# Fitting a helical minibinder to a Zf-RVT domain

A protein surface that mixes aromatic and aliphatic side chains with charged ones poses a double problem: a binder must cover the oily patches without stranding polar groups away from water. Here a 74-residue minibinder lays two helices across such a site on the Zf-RVT domain-containing protein of *Cephalotus follicularis*. Every structure and binding outcome below is computed, not measured.

Target sequence: MSLGIVDSATCAFNCGDNENVAHLFFACPYSSYVWKKVLGFCNIFRSLLPWLDEIQWMVDHSRGKTLSQNLRKLAFGVTTYHIWMERNRRCFRNTYLPPEEIISRIQGEVAAKLSIIARDRSYGEREHSLCINWGINTC

Starting binder: MTEEEEREVEREAKRFMKEVKAAKEELKEILKKLKGDDDDDDDLDVLYFLFDFFLITFRIGAKEFIRELREEER

This is the structural model for those sequences.
Amino acid sequence: MSLGIVDSATCAFNCGDNENVAHLFFACPYSSYVWKKVLGFCNIFRSLLPWLDEIQWMVDHSRGKTLSQNLRKLAFGVTTYHIWMERNRRCFRNTYLPPEEIISRIQGEVAAKLSIIARDRSYGEREHSLCINWGINTC
Amino acid sequence: MTEEEEREVEREAKRFMKEVKAAKEELKEILKKLKGDDDDDDDLDVLYFLFDFFLITFRIGAKEFIRELREEER
């Protein structure tokens, strides 16, 4: 029973690389594009890092309970979920959503959850800018 | 989607969960080196929170995906 056969799996987004967690999140061109857009909604504008360094960045910058810090953690989780679902659609259903549709689904889900989080807080200009990015007028 | 395909979806989810668990242990070691012998509880809390998202994503996402496919096949 050779586990080496598992390594023959290619990226579901047909980028030419092998699939593993580090590639799927977020080295693949498809997932890179999605995650970079999501970071932009969080007012984060930087080059993407390898997967463990992305997680380390999150550890370094999201220790608190501010709106922006909770938003990043939420957006990270929602993004990984939607990329996983699209990867499965491509692997098992031979159907393909464009990355803009995935981004739209991420935006909608995060906005809904953020509206709940934001209800109980007063906010400054930085937080107001984030609410605008996500389409929430009541921050 | 066949029963075999559903098992394949779940098998792949478990494979990815195994990779995530290994990465979690690797990052714990990196944090220990950066902080010396001291653990930073806030850093570990964030790390565990993010990795819990990954584990939830793979396990729950696989089940949700199979459910969606079954509904499409009525």

Each variant is built on, and compared with, the best design so far, called the baseline. Mutations always refer to the binder.

## Leu34Lys

Per the model, Leu34Lys probably enhances recognition of the target. The leucine, in helix 1, has no stable partner across the interface, whereas lysine forms a salt bridge with target Asp60. Pairing these charges plausibly explains the gain, and Lys34 joins the baseline.

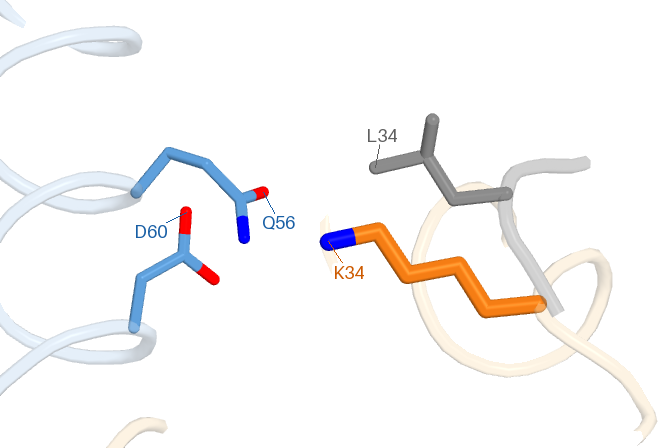
Leu34Lys is shown with the old side chain in gray, the new one in orange, and target Gln56 and Asp60 in blue. Throughout, dashed lines are the polar contacts of just the one model drawn; only those that persist from model to model count as bonds in the text.

## Asp39Tyr

The Asp39Tyr variant shows essentially unchanged predicted binding. Neither side chain at this helix 2 position consistently reaches the target, which may be why such different chemistry matters so little. Asp39 stays.

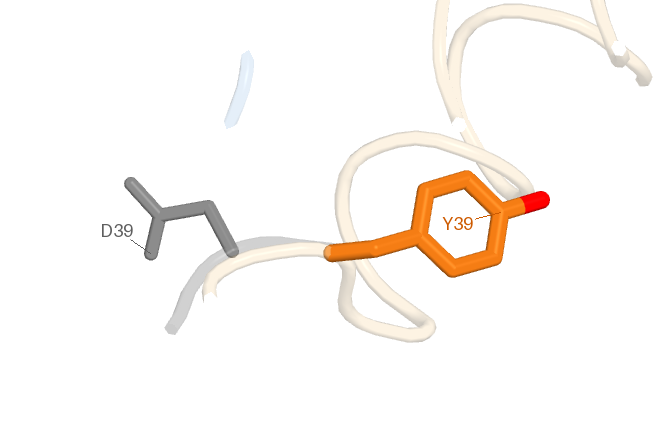
Asp39Tyr is shown with the old binder overlaid on the new pose and no target residue near enough to draw.

## Phe65Trp

With Phe65Trp, the binder's predicted affinity slips. The phenylalanine, in helix 2, nestles among target Met85, Asn88, Arg89, Phe92 and Arg93. Tryptophan loses Met85 and Phe92, suggesting that its larger ring cannot settle into the same space. The baseline keeps Phe65.

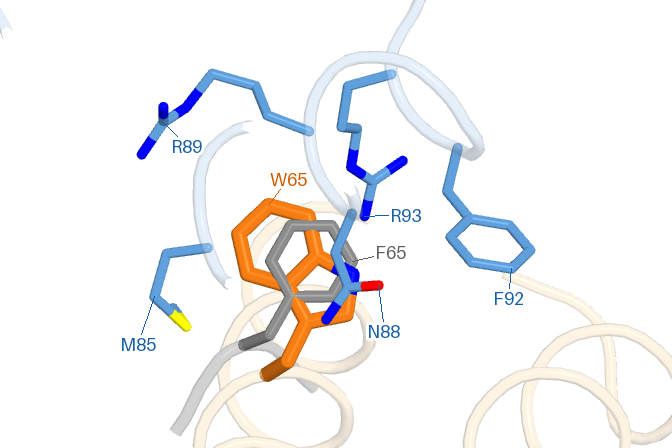
Phe65Trp appears with target Met85, Asn88, Arg89, Phe92 and Arg93.

## Asp43Glu/Leu47Phe/Phe58Tyr

Here Asp43Glu/Leu47Phe/Phe58Tyr sharply lowers modelled binding. Along helix 2, Glu43 preserves the salt bridge to target Arg63 but brings its negative charge near target Asp60. Phe47 only grazes target Val59, where leucine rests firmly. Tyr58 stays against target Phe25 and Trp84, adding a hydroxyl that may be costly to bury. Any of these could contribute, and none is kept.

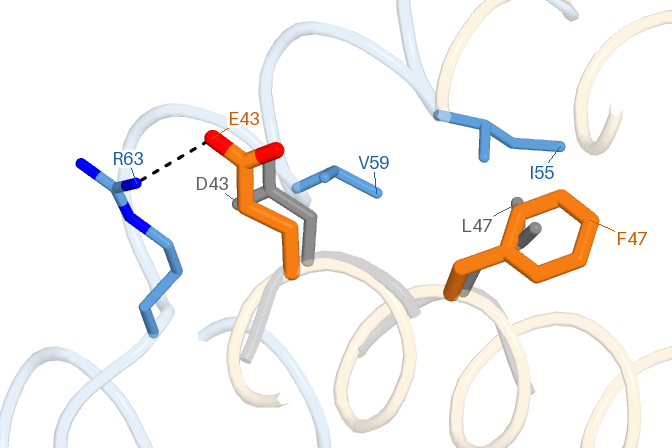
Asp43Glu and Leu47Phe appear with target Ile55, Val59 and Arg63.

## Asp42Val

Per the model, Asp42Val probably leaves recognition intact. Both side chains lie against target Arg63, so the negative charge at this helix 2 position seems dispensable. The baseline stands.

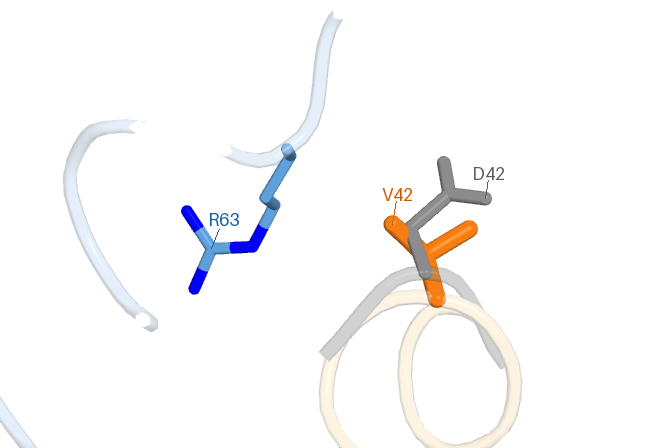
Asp42Val is shown beside target Arg63.

## Glu8Met/Phe65Tyr

The Glu8Met/Phe65Tyr variant shows reduced predicted binding. Met8, in helix 1, touches target Phe92 as glutamate does. Tyr65 gains a hydrogen bond to the backbone of target Asn88 but leaves target Phe92 and Arg93. The new bond may not repay the lost packing, although the mutations are not tested separately. Both are dropped.

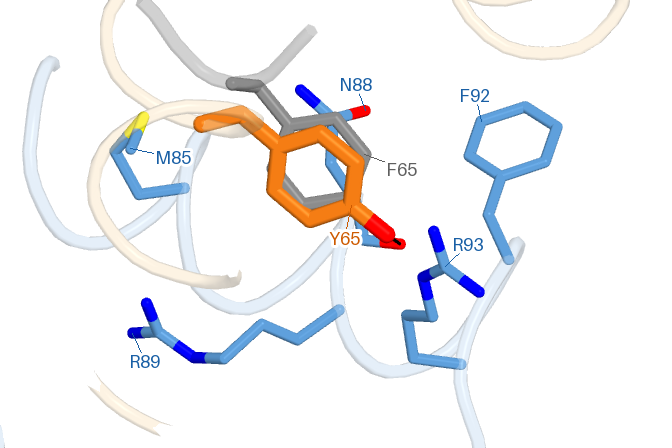
Phe65Tyr is shown among target Met85, Asn88, Arg89, Phe92 and Arg93.

## Leu27Ile/Phe65Tyr

With Leu27Ile/Phe65Tyr, computed affinity slips. Ile27, in helix 1, keeps target Ile55 and adds Leu52. Tyr65 hydrogen-bonds to the target backbone at Asn88 and Arg89, again giving up Phe92 and Arg93. As the mutation shared with the previous variant, tyrosine is the likelier cause. Neither change is retained.

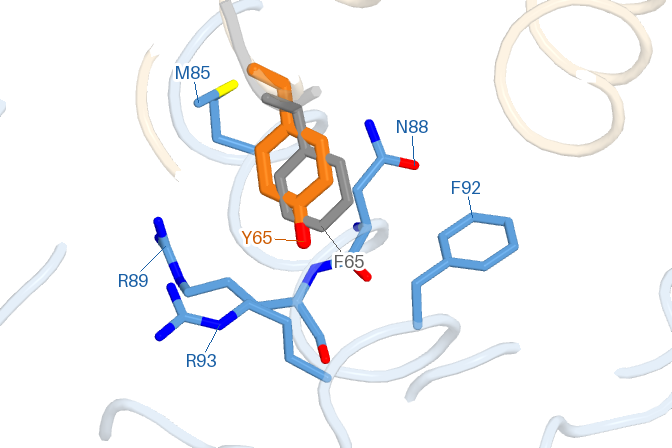
Phe65Tyr in this variant appears with target Met85, Asn88, Arg89, Phe92 and Arg93.

## Thr57Ser/Phe58Ile

Here Thr57Ser/Phe58Ile raises predicted binding. In the middle of helix 2, Ser57 trades threonine's hydrogen bond to target Thr80 for one to the backbone of target Gly77, while staying against Tyr81. Ile58 gives up target Phe25 but still meets Trp84, and the binder's backbone hydrogen bond to that tryptophan shifts from position 57 to 58. Smaller side chains may let the helix seat more comfortably, though neither can be credited alone. Both enter the baseline.

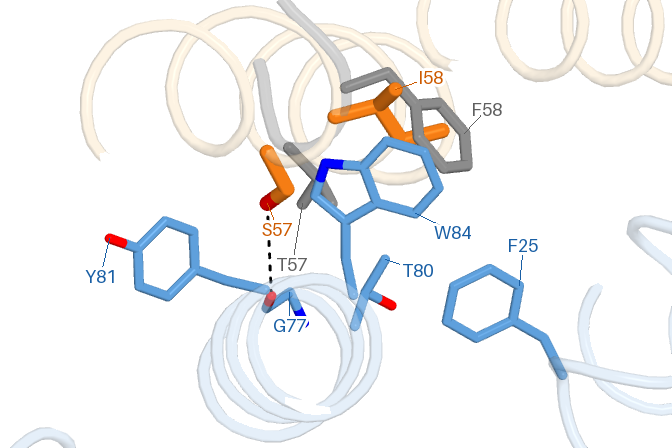
Thr57Ser/Phe58Ile is shown with target Phe25, Gly77, Thr80, Tyr81 and Trp84.

## Ala62Ser

Per the model, Ala62Ser probably leaves recognition as it is. The alanine, in helix 2, just brushes target Trp84, while serine hydrogen-bonds to it. Such a bond replaces bonds to water, so its net benefit can be small. The baseline is unchanged.

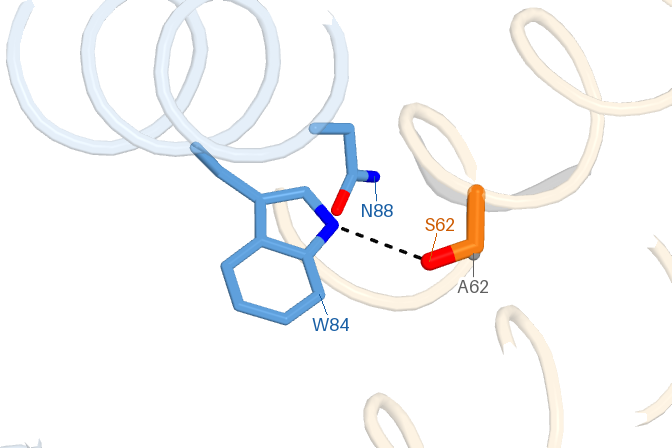
Ala62Ser appears beside target Trp84 and Asn88.

## Phe54Tyr/Ala62Leu

The Phe54Tyr/Ala62Leu variant shows greatly reduced predicted binding. Binder Phe54, in helix 2, occupies a largely nonpolar pocket formed by target Phe25, Trp51, Phe76 and Thr80. Tyrosine keeps these, reaches target Ile55 and hydrogen-bonds to Trp51, but binder Phe51 loses its hold on that tryptophan. Leu62, like alanine, hardly meets target Trp84. A poorly accommodated hydroxyl is one possible cause, though the contacts do not explain so large a loss. Both mutations are discarded.

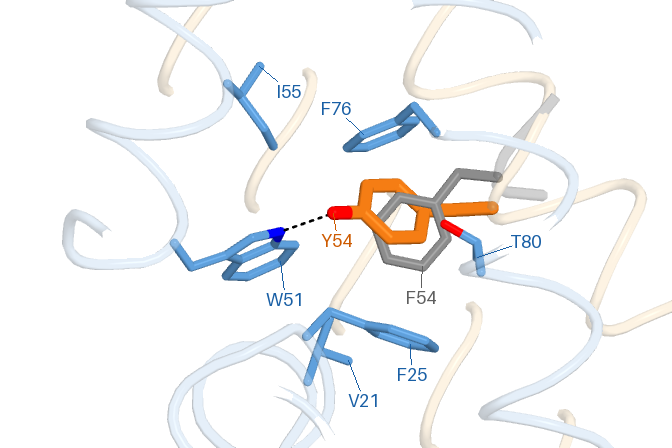
Phe54Tyr is shown among target Val21, Phe25, Trp51, Ile55, Phe76 and Thr80.

## Glu12His/Phe53Gln/Ala62Ser

With Glu12His/Phe53Gln/Ala62Ser, modelled affinity climbs. In helix 1, His12 replaces a salt bridge to target Arg87 with a hydrogen bond and direct packing, and still touches target Phe92. In helix 2, Gln53 remains over target Gly77 while exchanging Leu74 for Phe76. Ser62 again bonds to target Trp84. Since that serine is neutral alone, the gain presumably involves His12, Gln53 or the combination. All three are carried forward.

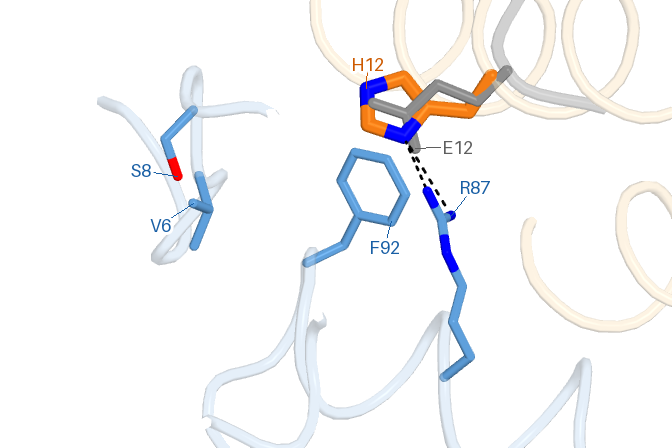
Glu12His appears with target Val6, Ser8, Arg87 and Phe92.

## Ala23Met/Phe54Ile

Here Ala23Met/Phe54Ile keeps predicted binding steady. Met23, in helix 1, retains target Trp51 and extends to Val21. Ile54 holds target Phe25, Trp51 and Phe76 but loses Ile55 and Thr80. The longer side chain may offset the smaller one, or both may simply be tolerated. Neither is adopted.

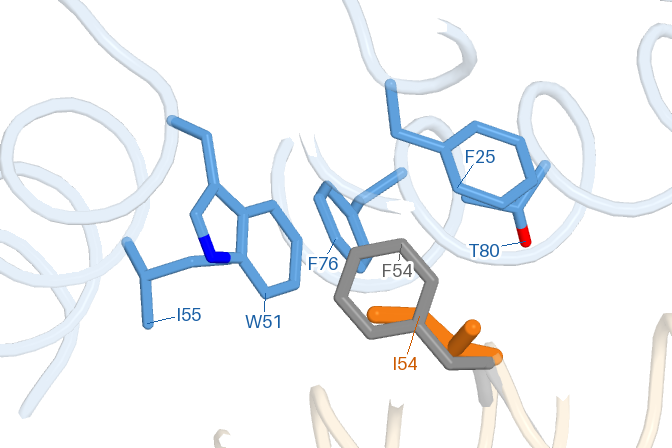
Phe54Ile is shown with target Phe25, Trp51, Ile55, Phe76 and Thr80.

## Leu50Phe

Per the model, Leu50Phe probably leaves recognition intact. The leucine, in helix 2, sits against target Met58 and Phe76, and the ring adds Val59, Ser62 and Lys73. However, binder Val20, Asp42 and Asp43 lose contact with target Val21, Arg63 and Val59, respectively, so gains and losses may cancel. Leu50 stays.

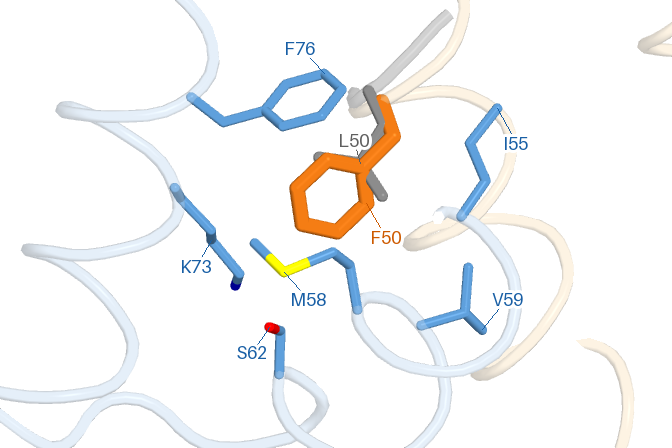
Leu50Phe appears among target Ile55, Met58, Val59, Ser62, Lys73 and Phe76.

## Phe16Trp/Gly61Asp

The Phe16Trp/Gly61Asp variant shows much weaker computed binding. Trp16, in helix 1, keeps phenylalanine's target partners: Glu19, Asn20, Val21, Leu24 and Trp84. In helix 2, Asp61 presses against target Tyr81, Trp84 and Met85, which glycine only skims. Burying a charge there is probably costly, though the bulkier Trp16 may also contribute. The pair is rejected.

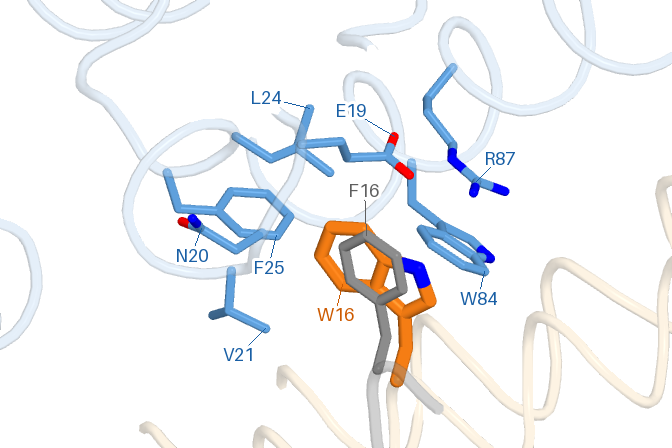
Phe16Trp is shown with target Glu19, Asn20, Val21, Leu24, Phe25, Trp84 and Arg87.

## Glu5Ile/Val9Trp/Phe65Thr

With Glu5Ile/Val9Trp/Phe65Thr, predicted affinity falls steeply. Early in helix 1, Ile5 meets target Phe92 instead of Leu3, and Trp9 touches Phe92 as valine does. Thr65 hydrogen-bonds to target Asn88 but abandons Met85, Arg89 and Phe92. That lost packing echoes the other substitutions at position 65, although its share is not isolated here. The baseline stands.

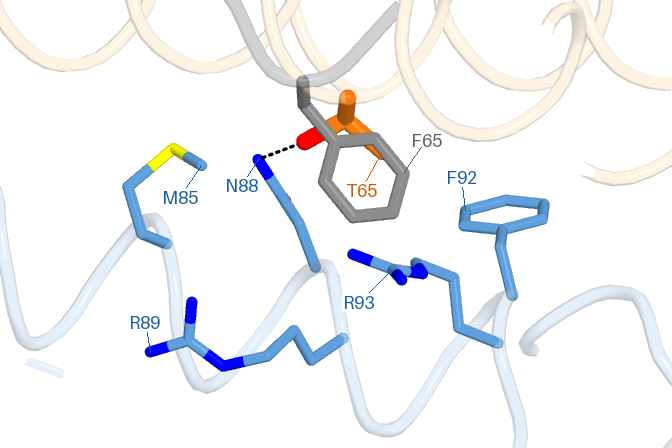
Phe65Thr appears with target Met85, Asn88, Arg89, Phe92 and Arg93.

## Phe16Glu/Leu31Asn/Leu50Ile

Here Phe16Glu/Leu31Asn/Leu50Ile lowers modelled binding. Glu16 loses target Asn20 and Leu24 and puts a negative charge near target Glu19. Asn31, in helix 1, turns a glancing contact with target Gln56 into a hydrogen bond, and Ile50 adds target Ile55 to leucine's partners. Repulsion and lost packing at position 16 seem the likeliest explanation. None is kept.

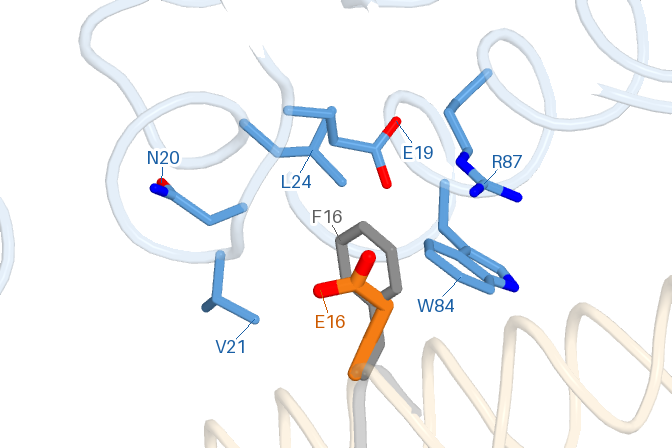
Phe16Glu is shown with target Glu19, Asn20, Val21, Leu24, Trp84 and Arg87.

## Leu50Phe/Phe51Met

Per the model, Leu50Phe/Phe51Met probably preserves recognition. Phe50 again adds target Val59, Ser62 and Lys73, with the same losses elsewhere as before. Its neighbor Met51 keeps target Ile55 and picks up Trp51, suggesting that a flexible nonpolar chain can stand in for the ring. The baseline is unchanged.

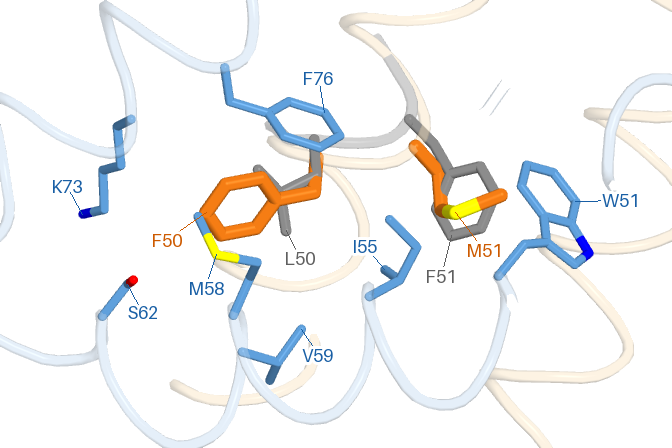
Leu50Phe/Phe51Met appears with target Trp51, Ile55, Met58, Val59, Ser62, Lys73 and Phe76.

## The resulting design

The best design carries Glu12His/Leu34Lys/Phe53Gln/Thr57Ser/Phe58Ile/Ala62Ser. Its predicted binding is far better than that of the starting binder, and its interface is modelled with confidence. In this structure, binder Ser57 hydrogen-bonds to target Thr80 and the backbone of Tyr81. The salt bridge from binder Lys34 is no longer a steady contact, so its lasting role is uncertain.

Final sequence: MTEEEEREVERHAKRFMKEVKAAKEELKEILKKKKGDDDDDDDLDVLYFLFDQFLISIRIGSKEFIRELREEER

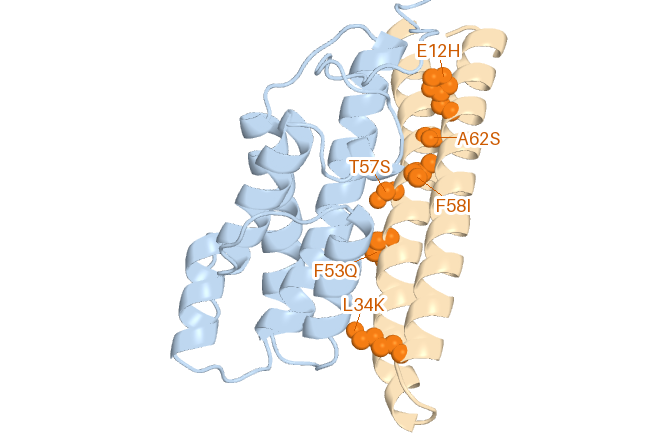
The whole complex is shown with the target in pale blue, the binder in pale orange and the mutated side chains as orange spheres.

## What this target wants from a binder

The predictions favor a nonpolar core with binder Phe16 against target Val21, Leu24 and Trp84, binder Phe54 among target Phe25, Trp51 and Phe76, and binder Phe65 against target Met85 and Phe92. The case for phenylalanine is strongest at position 65, where every variant replacing it fares worse. Binder positions 50, 51 and 54 accept certain other hydrophobic side chains in the combinations tried, without gain.

Around target Thr80 and Trp84, the predictions favor the compact binder pair Ser57 and Ile58. They also favor lysine at position 34 and, as a group, His12, Gln53 and Ser62, facing target Arg87, Gly77 and Trp84, respectively.

They argue against tyrosine at binder positions 54, 58 and 65 and acidic residues at 16 and 61, although these warnings come from combined mutations. Extra contacts or hydrogen bonds alone do not reliably improve predicted binding, so each needs weighing against the packing it disturbs and the polar groups it buries.